Biochemist: What is the target, and where does the binder sit on it?

Structural biologist: It is a GGDEF domain-containing protein from Actinomycetes, possibly just one domain of it. The binder, a nanobody, sits across a largely hydrophobic helical face and the strand and loops beside it. The structures and outcomes all come from computation, and none has been checked by experiment.

Biochemist: The target sequence is: MTREPFTPTVRSQTDLEAAWRRLMGPWSFGGQSVWMMLIVDDVPLPQLTEITETDEPDVQITANLAALLRRLEDDVVPGARFAFLLSRPGSGFITALDRRRASALYDAARAAAVSCEVVHLATKGAIRPIPPDELDALAPTA

The starting nanobody is: DVQLVESGGGLVQPGGSLRLSCAASESMSVNSLYAWYRQGPGEQRELVAVIINGGITAYADSVKGRFTISRDNAKNMVYLLMSNLRPEDTAVYYCNRNFTGPWGQGTQVTVSS

Here is the predicted structure of the unmutated complex.
Amino acid sequence: MTREPFTPTVRSQTDLEAAWRRLMGPWSFGGQSVWMMLIVDDVPLPQLTEITETDEPDVQITANLAALLRRLEDDVVPGARFAFLLSRPGSGFITALDRRRASALYDAARAAAVSCEVVHLATKGAIRPIPPDELDALAPTA
Amino acid sequence: DVQLVESGGGLVQPGGSLRLSCAASESMSVNSLYAWYRQGPGEQRELVAVIINGGITAYADSVKGRFTISRDNAKNMVYLLMSNLRPEDTAVYYCNRNFTGPWGQGTQVTVSS
Repeated sequence: MTREPFTPTVRSQTDLEAAWRRLMGPWSFGGQSVWMMLIVDDVPLPQLTEITETDEPDVQITANLAALLRRLEDDVVPGARFAFLLSRPGSGFITALDRRRASALYDAARAAAVSCEVVHLATKGAIRPIPPDELDALAPTA
Repeated sequence: DVQLVESGGGLVQPGGSLRLSCAASESMSVNSLYAWYRQGPGEQRELVAVIINGGITAYADSVKGRFTISRDNAKNMVYLLMSNLRPEDTAVYYCNRNFTGPWGQGTQVTVSS
């Protein structure tokens, strides 16, 4: 009997979504969390980091995250790409708070000058992207 | 809610060492991020060290090579080992999960020649 390890390669939003589904496992949320994935040479590190129980983002939280991302990029994982997933209970309709939480993550990555993948939202039974262009205005699709 | 209580501070001479402890009131998740911060007189609180899953750590430039963050999940403890202390390391040191409050009382470290 052979066992084939799951070693995802993340090169697209579809790859990233599949990686999130694989690494998060069954969806069960008692509260709001932010999850961080580090991707090195297109391969995500196997353990996710939970940045737990943030409600409304503020300037200090965003600055603290930017400082962390900058230190990780400089000293630990140069050239890494960062990916974030928002998890919460409730429906999969993207709320104004979801947009503000995603915007804060994009702002932190921009301030840290690190590569940030599209942010995803995970709710019961659903995972979907929150692209940065959908925070300001919807971009037309071709 | 997790309560985090800092201890181990004190008065030390330059070049000395201290180990700060952070006790969590609940079991620590291997996925959770823990960090040490410090606040000197009249200054804003600054990130000093962070530990994330897999034992990955990162440090402020001012303490790199001198401070070591570690965690013991079985004991619900986070540690900050401080070596080669300097007067500018004088501050109240705080342990927190992630980047949010509430903040505890902290533990005072004073480095005085």

How are they numbered, and what touches what?

Structural biologist: Sequentially along each chain, without an antibody numbering scheme. The nanobody's CDR1 lies along the target strand around Glu50. CDR2 reaches from target Gln47 to the helix carrying Leu68, Arg71 and Val76, while CDR3 meets target Ile51, Asn64 and Leu65. This is our initial working design.

Biochemist: What does N53H+F99S do?

Structural biologist: It is predicted to bind far worse. In CDR2, His53 keeps Asn53's hydrogen bonds to target Gln47 and Thr49 but loses the one to the Leu48 backbone. In CDR3, Phe99 rests against target Asn64, Leu65 and Leu68, whereas serine leaves both leucines and bonds to the Ile61 backbone. Lost hydrophobic burial is a plausible cost, though either change could be responsible.

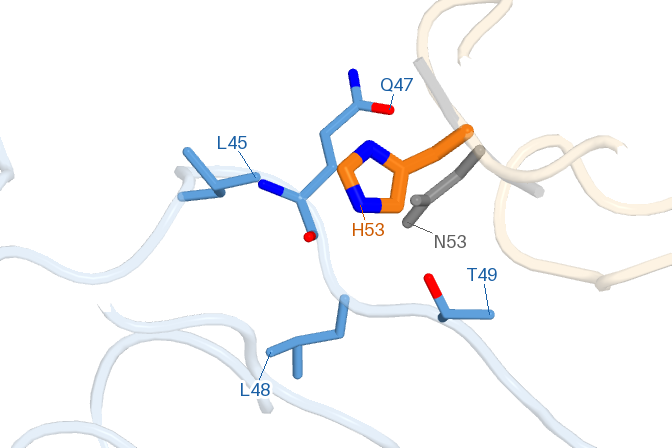
N53H near target Gln47, Leu48 and Thr49, with the old side chain gray, the new one orange and target residues blue. Only one of the repeated predictions is pictured each time, with dashes for its possible hydrogen bonds; some don't hold up in repeat predictions, and the text doesn't count them.

Biochemist: And N98T?

Structural biologist: The modelled interaction is essentially unchanged, so we keep the working design. This CDR3 position trades contact with target Ile51 for Thr52 and Thr54, and the nanobody's Arg97 also settles against Thr52. It looks like an even exchange.

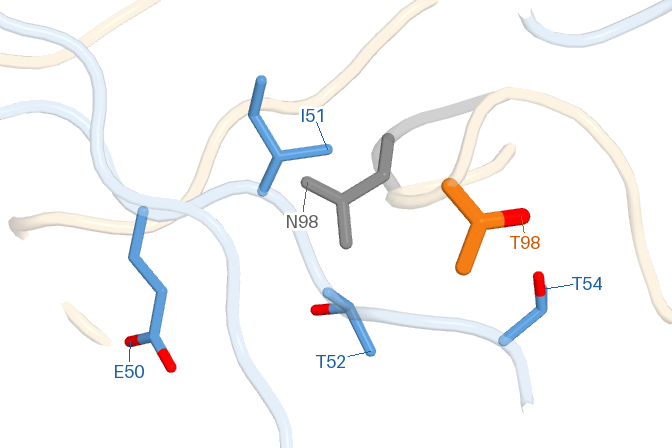
N98T beside target Ile51, Thr52 and Thr54.

Biochemist: What about L33K+R97W?

Structural biologist: That is expected to hurt badly, and no reliable binding arrangement emerges. In the working design, CDR1's Leu33 lies against target Thr49, while Arg97 only grazes target Glu53. Burying a lysine's charge or fitting a bulky tryptophan could be the difficulty, but there are no trustworthy new contacts to tell us.

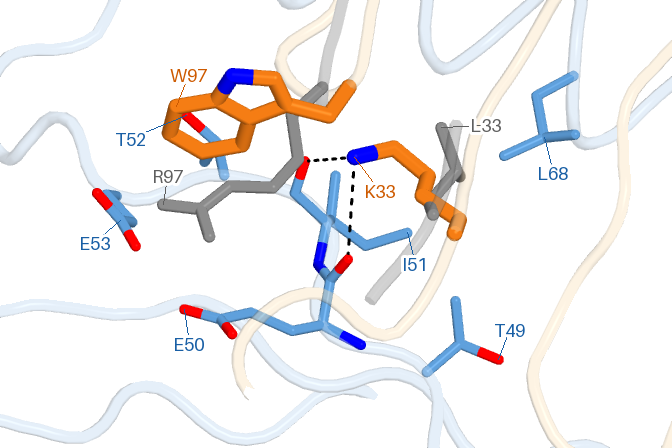
L33K+R97W near target Thr49, Glu50 and Glu53.

Biochemist: How does S32V+F99E fare?

Structural biologist: The modelled interaction gets much weaker, with the nanobody's placement left uncertain. Ser32 in CDR1 has only marginal contact with target Glu50 to lose. Glutamate at 99 would put a charge where phenylalanine meets two target leucines, which seems the likelier problem, although the valine may contribute.

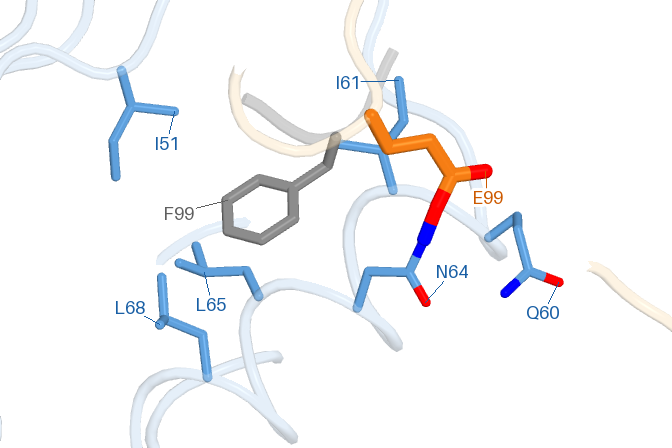
F99E near target Asn64, Leu65 and Leu68.

Biochemist: What happens with A58S+R97H?

Structural biologist: It is predicted to weaken binding sharply, and the complex cannot be modelled with confidence. Serine adds a hydroxyl where CDR2's Ala58 touches target Arg71, and histidine shortens the side chain near target Glu53. Those modest starting contacts don't explain so large a drop.

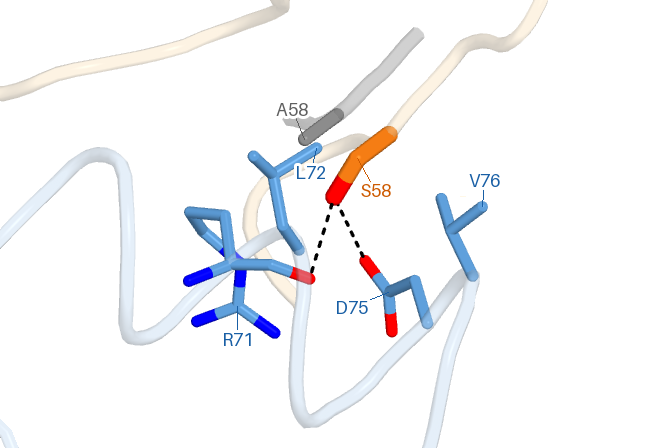
A58S near target Arg71, Leu72 and Asp75.

Biochemist: And I52T by itself?

Structural biologist: It is predicted to bind much worse, with no dependable docking. CDR2's Ile52 sits against target Thr49. Threonine keeps the branched shape but is smaller and polar, so I infer that this spot needs nonpolar bulk. Here the loss belongs to a single change.

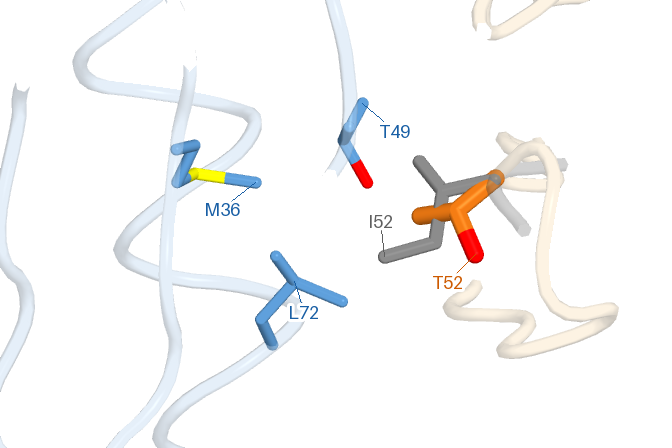
I52T among target Met36, Thr49 and Leu72.

Biochemist: What does L33R+N53S give?

Structural biologist: A much weaker modelled interaction, without a credible bound structure. Arginine brings charge to Leu33's contact with target Thr49. Serine may be too short to reproduce Asn53's hydrogen bonds to target Gln47, Leu48 and Thr49. Both changes affect the same stretch of the target, and I can't separate them.

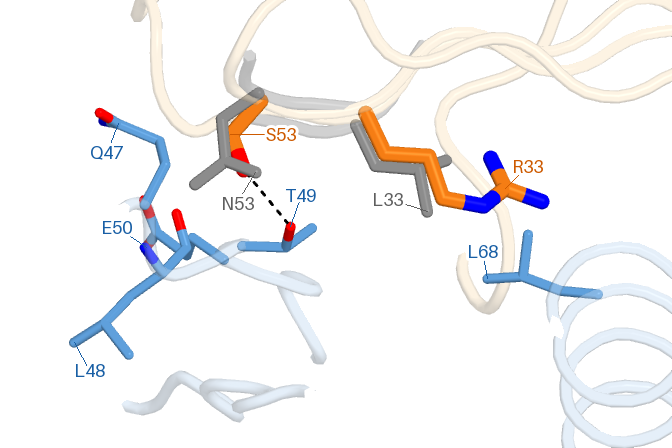
L33R+N53S near target Gln47, Leu48 and Thr49.

Biochemist: How about R97S+F99R?

Structural biologist: This pair is expected to hurt. Ser97 only brushes target Ile51 and Thr52. Arg99 touches target Ile51 and Leu65 and forms a salt bridge with Glu53, but gives up Asn64 and Leu68. The nanobody also loses Asn53's bond to target Leu48 and Asn98's contact with Ile51. Apparently a new salt bridge isn't enough to offset the rest.

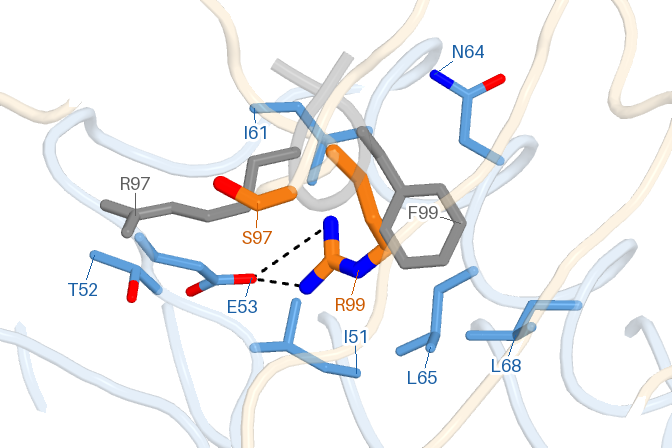
R97S+F99R near target Ile51, Glu53, Leu65 and Leu68.

Biochemist: What is the effect of Y59N?

Structural biologist: Predicted binding stays about level, and the change isn't kept. Tyrosine and asparagine at this CDR2 position both lie at the fringe of target Arg71 and Asp75, so the ring probably contributes little to the interface.

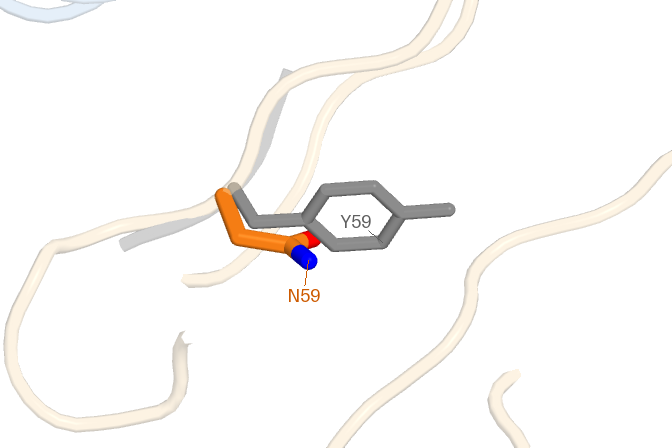
Y59N, with no target residue close enough to be drawn.

Biochemist: And N31D+I56R?

Structural biologist: Together they are expected to hurt severely, leaving no convincing complex. CDR1's Asn31 lies against target Trp35 and makes a backbone hydrogen bond with Glu50, so aspartate might be repelled by that acidic neighbour. In CDR2, arginine would disturb Ile56's hydrophobic contact with target Val76. Either explanation could hold.

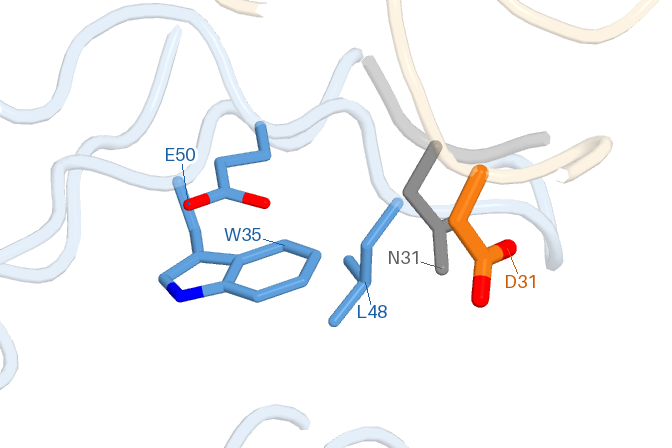
N31D near target Trp35, Leu48 and Glu50.

Biochemist: What comes of I52Y+N98Q?

Structural biologist: The variant is predicted to bind far worse, and its position on the target is unresolved. Both side chains grow, Ile52 beside target Thr49 and Asn98 beside target Ile51, so crowding is possible. Alongside I52T, this suggests that position 52 is particular about shape, though glutamine may share the blame.

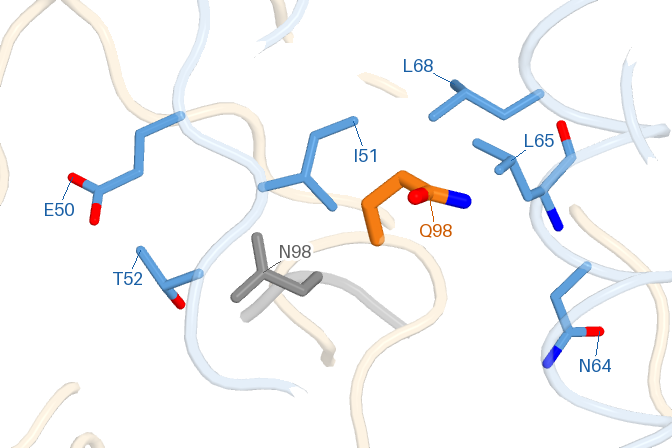
N98Q near target Glu50, Ile51 and Thr52.

Biochemist: What about N98R+F99Y?

Structural biologist: The modelled interaction gets weaker. Arg98 touches target Thr52 instead of Ile51. Tyr99 keeps target Asn64 and Leu65, leaves Leu68, and adds Ile51, Ile61 and a hydrogen bond from its backbone to Asn64. The nanobody's Arg97 even gains a backbone bond with target Thr52. These contacts don't account for the decline, and more contacts need not mean a better fit.

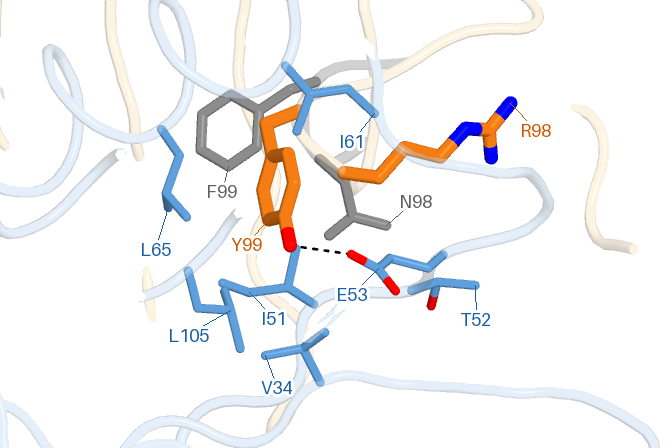
N98R+F99Y near target Ile51, Thr52, Ile61 and Leu65.

Biochemist: How does S32H+F99L do?

Structural biologist: It is predicted to strengthen binding and becomes the working design. Where Ser32 hardly reaches target Glu50, His32 lies against it and hydrogen-bonds to both Glu50 and Thr52. Leu99 keeps target Asn64 and Leu65, exchanges Leu68 for Ile51, and bonds to Asn64 through its backbone, while the nanobody's Asn98 leaves Ile51. A polar ring on the strand and a hydrophobic side chain by the helix both make chemical sense, but neither can take the credit alone.

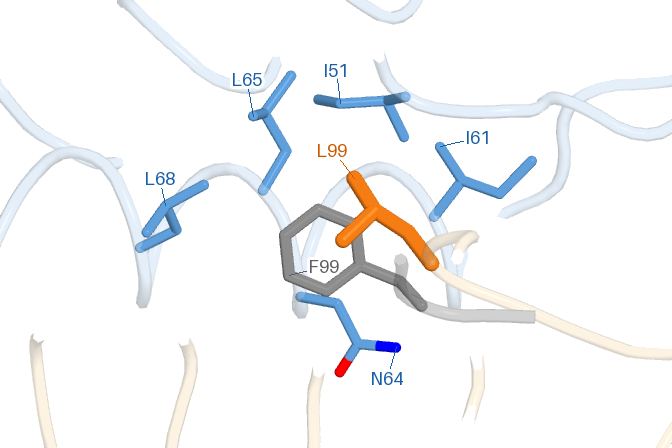
F99L among target Ile51, Asn64, Leu65 and Leu68.

Biochemist: On that background, what does N53Y+I56G do?

Structural biologist: The modelled interaction becomes far weaker. Tyr53 still touches target Gln47 but lacks asparagine's bond to the Leu48 backbone, and Gly56 all but loses target Val76. CDR1 suffers too: His32 loses its bond to target Thr52, and Leu33 its backbone bond with target Glu50 and its contact with Ile51. The CDR2 changes seem to unsettle the neighbouring loop.

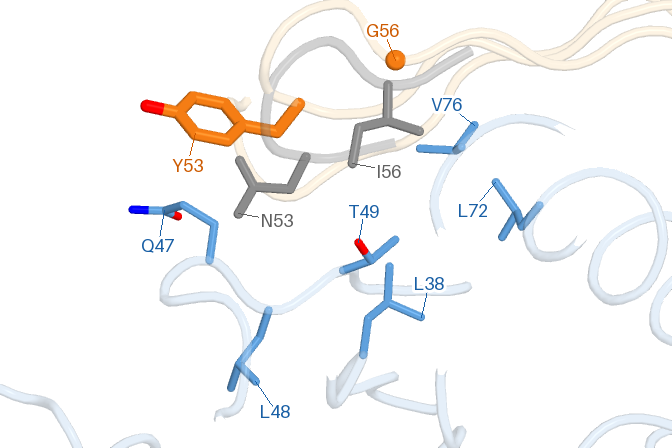
N53Y+I56G near target Gln47, Leu48 and Val76.

Biochemist: And N98S?

Structural biologist: That is expected to help, and we carry it forward. Serine touches target Thr52 just as asparagine now does, while the nanobody's Ala58 eases away from target Arg71. The contacts offer no clear reason for the gain. A smaller side chain may fit more comfortably, though threonine made no difference on the earlier background.

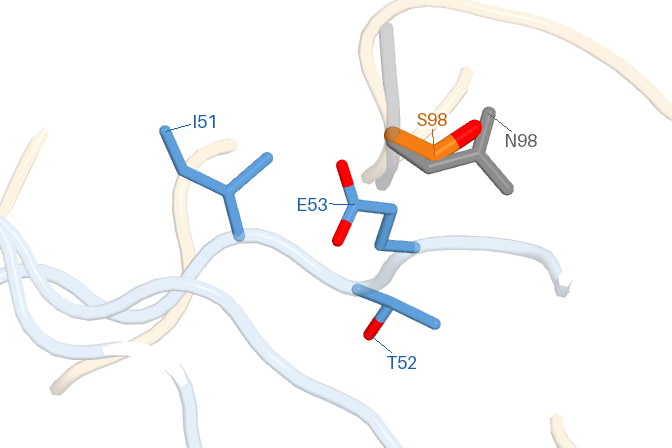
N98S beside target Ile51, Thr52 and Glu53.

Biochemist: What happens with N31H+A58V?

Structural biologist: It is predicted to bind better, so both changes join the working design. His31 preserves the contact with target Trp35 and the backbone bond with Glu50. Val58 rests against target Arg71 and Leu72, which alanine now scarcely reaches, although framework Arg45 loses a hydrogen bond to target Gln60. Valine may fill space against the helix and histidine may suit the tryptophan ring, but their effects aren't separated.

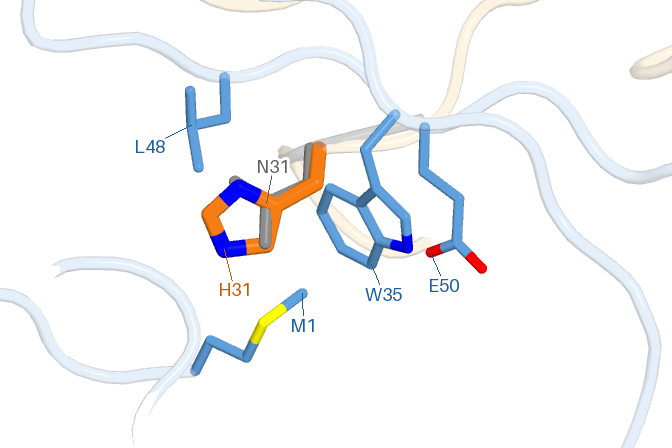
N31H near target Trp35, Leu48 and Glu50.

Biochemist: And R97K?

Structural biologist: There is no real change in predicted binding, so arginine stays. Lysine retains the backbone-to-backbone bond with target Thr52 and replaces arginine's other hydrogen bond to it with simple contact. The backbone pairing may matter more than the tip of the side chain.

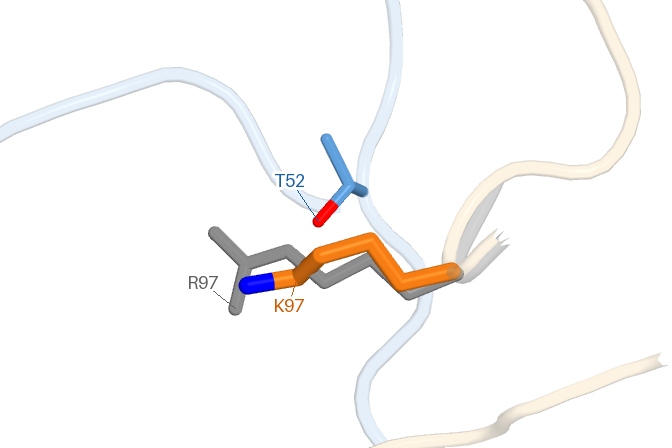
R97K beside target Thr52.

Biochemist: Which design comes out best overall?

Structural biologist: The one carrying N31H+S32H+A58V+N98S+F99L. It is predicted to bind far better than the start, and its interface is modelled with confidence.

Its sequence is: DVQLVESGGGLVQPGGSLRLSCAASESMSVHHLYAWYRQGPGEQRELVAVIINGGITVYADSVKGRFTISRDNAKNMVYLLMSNLRPEDTAVYYCNRSLTGPWGQGTQVTVSS

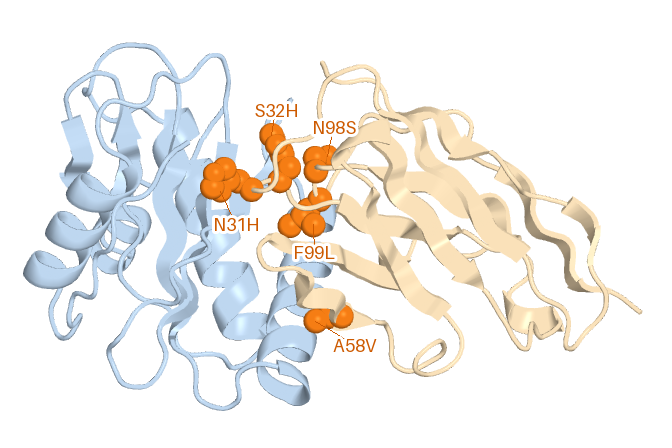
The final complex, with the target pale blue, the nanobody pale orange and the side chains that differ from the start as orange spheres.

Biochemist: So what does this target want from a binder?

Structural biologist: Along the target strand, the predictions favor backbone pairing, from nanobody residues 31 and 33 to Glu50 and from 97 to Thr52. Around that, the best design has His31 against target Trp35, His32 bonding to target Thr52, a small serine at 98, and Asn53 bonding to the target's Leu48 backbone.

Elsewhere they favor moderately sized hydrophobic side chains: nanobody Leu33 and Leu99 on target Ile51, with Leu99 also reaching Leu65, then Val50 on target Leu68, Ile52 on target Thr49 and Leu72, Ile56 on target Val76, and Val58 on target Arg71 and Leu72. Framework Asp61 and Lys64 add salt bridges to target Arg71 and Asp75, though no variant tests them. Nanobody position 59 looks tolerant.

The clearest thing to avoid is making nanobody Ile52 smaller and polar. The predictions also disfavor charges at nanobody positions 31, 33, 56 and 99, and replacing Asn53, but those cautions all come from paired changes and are less certain.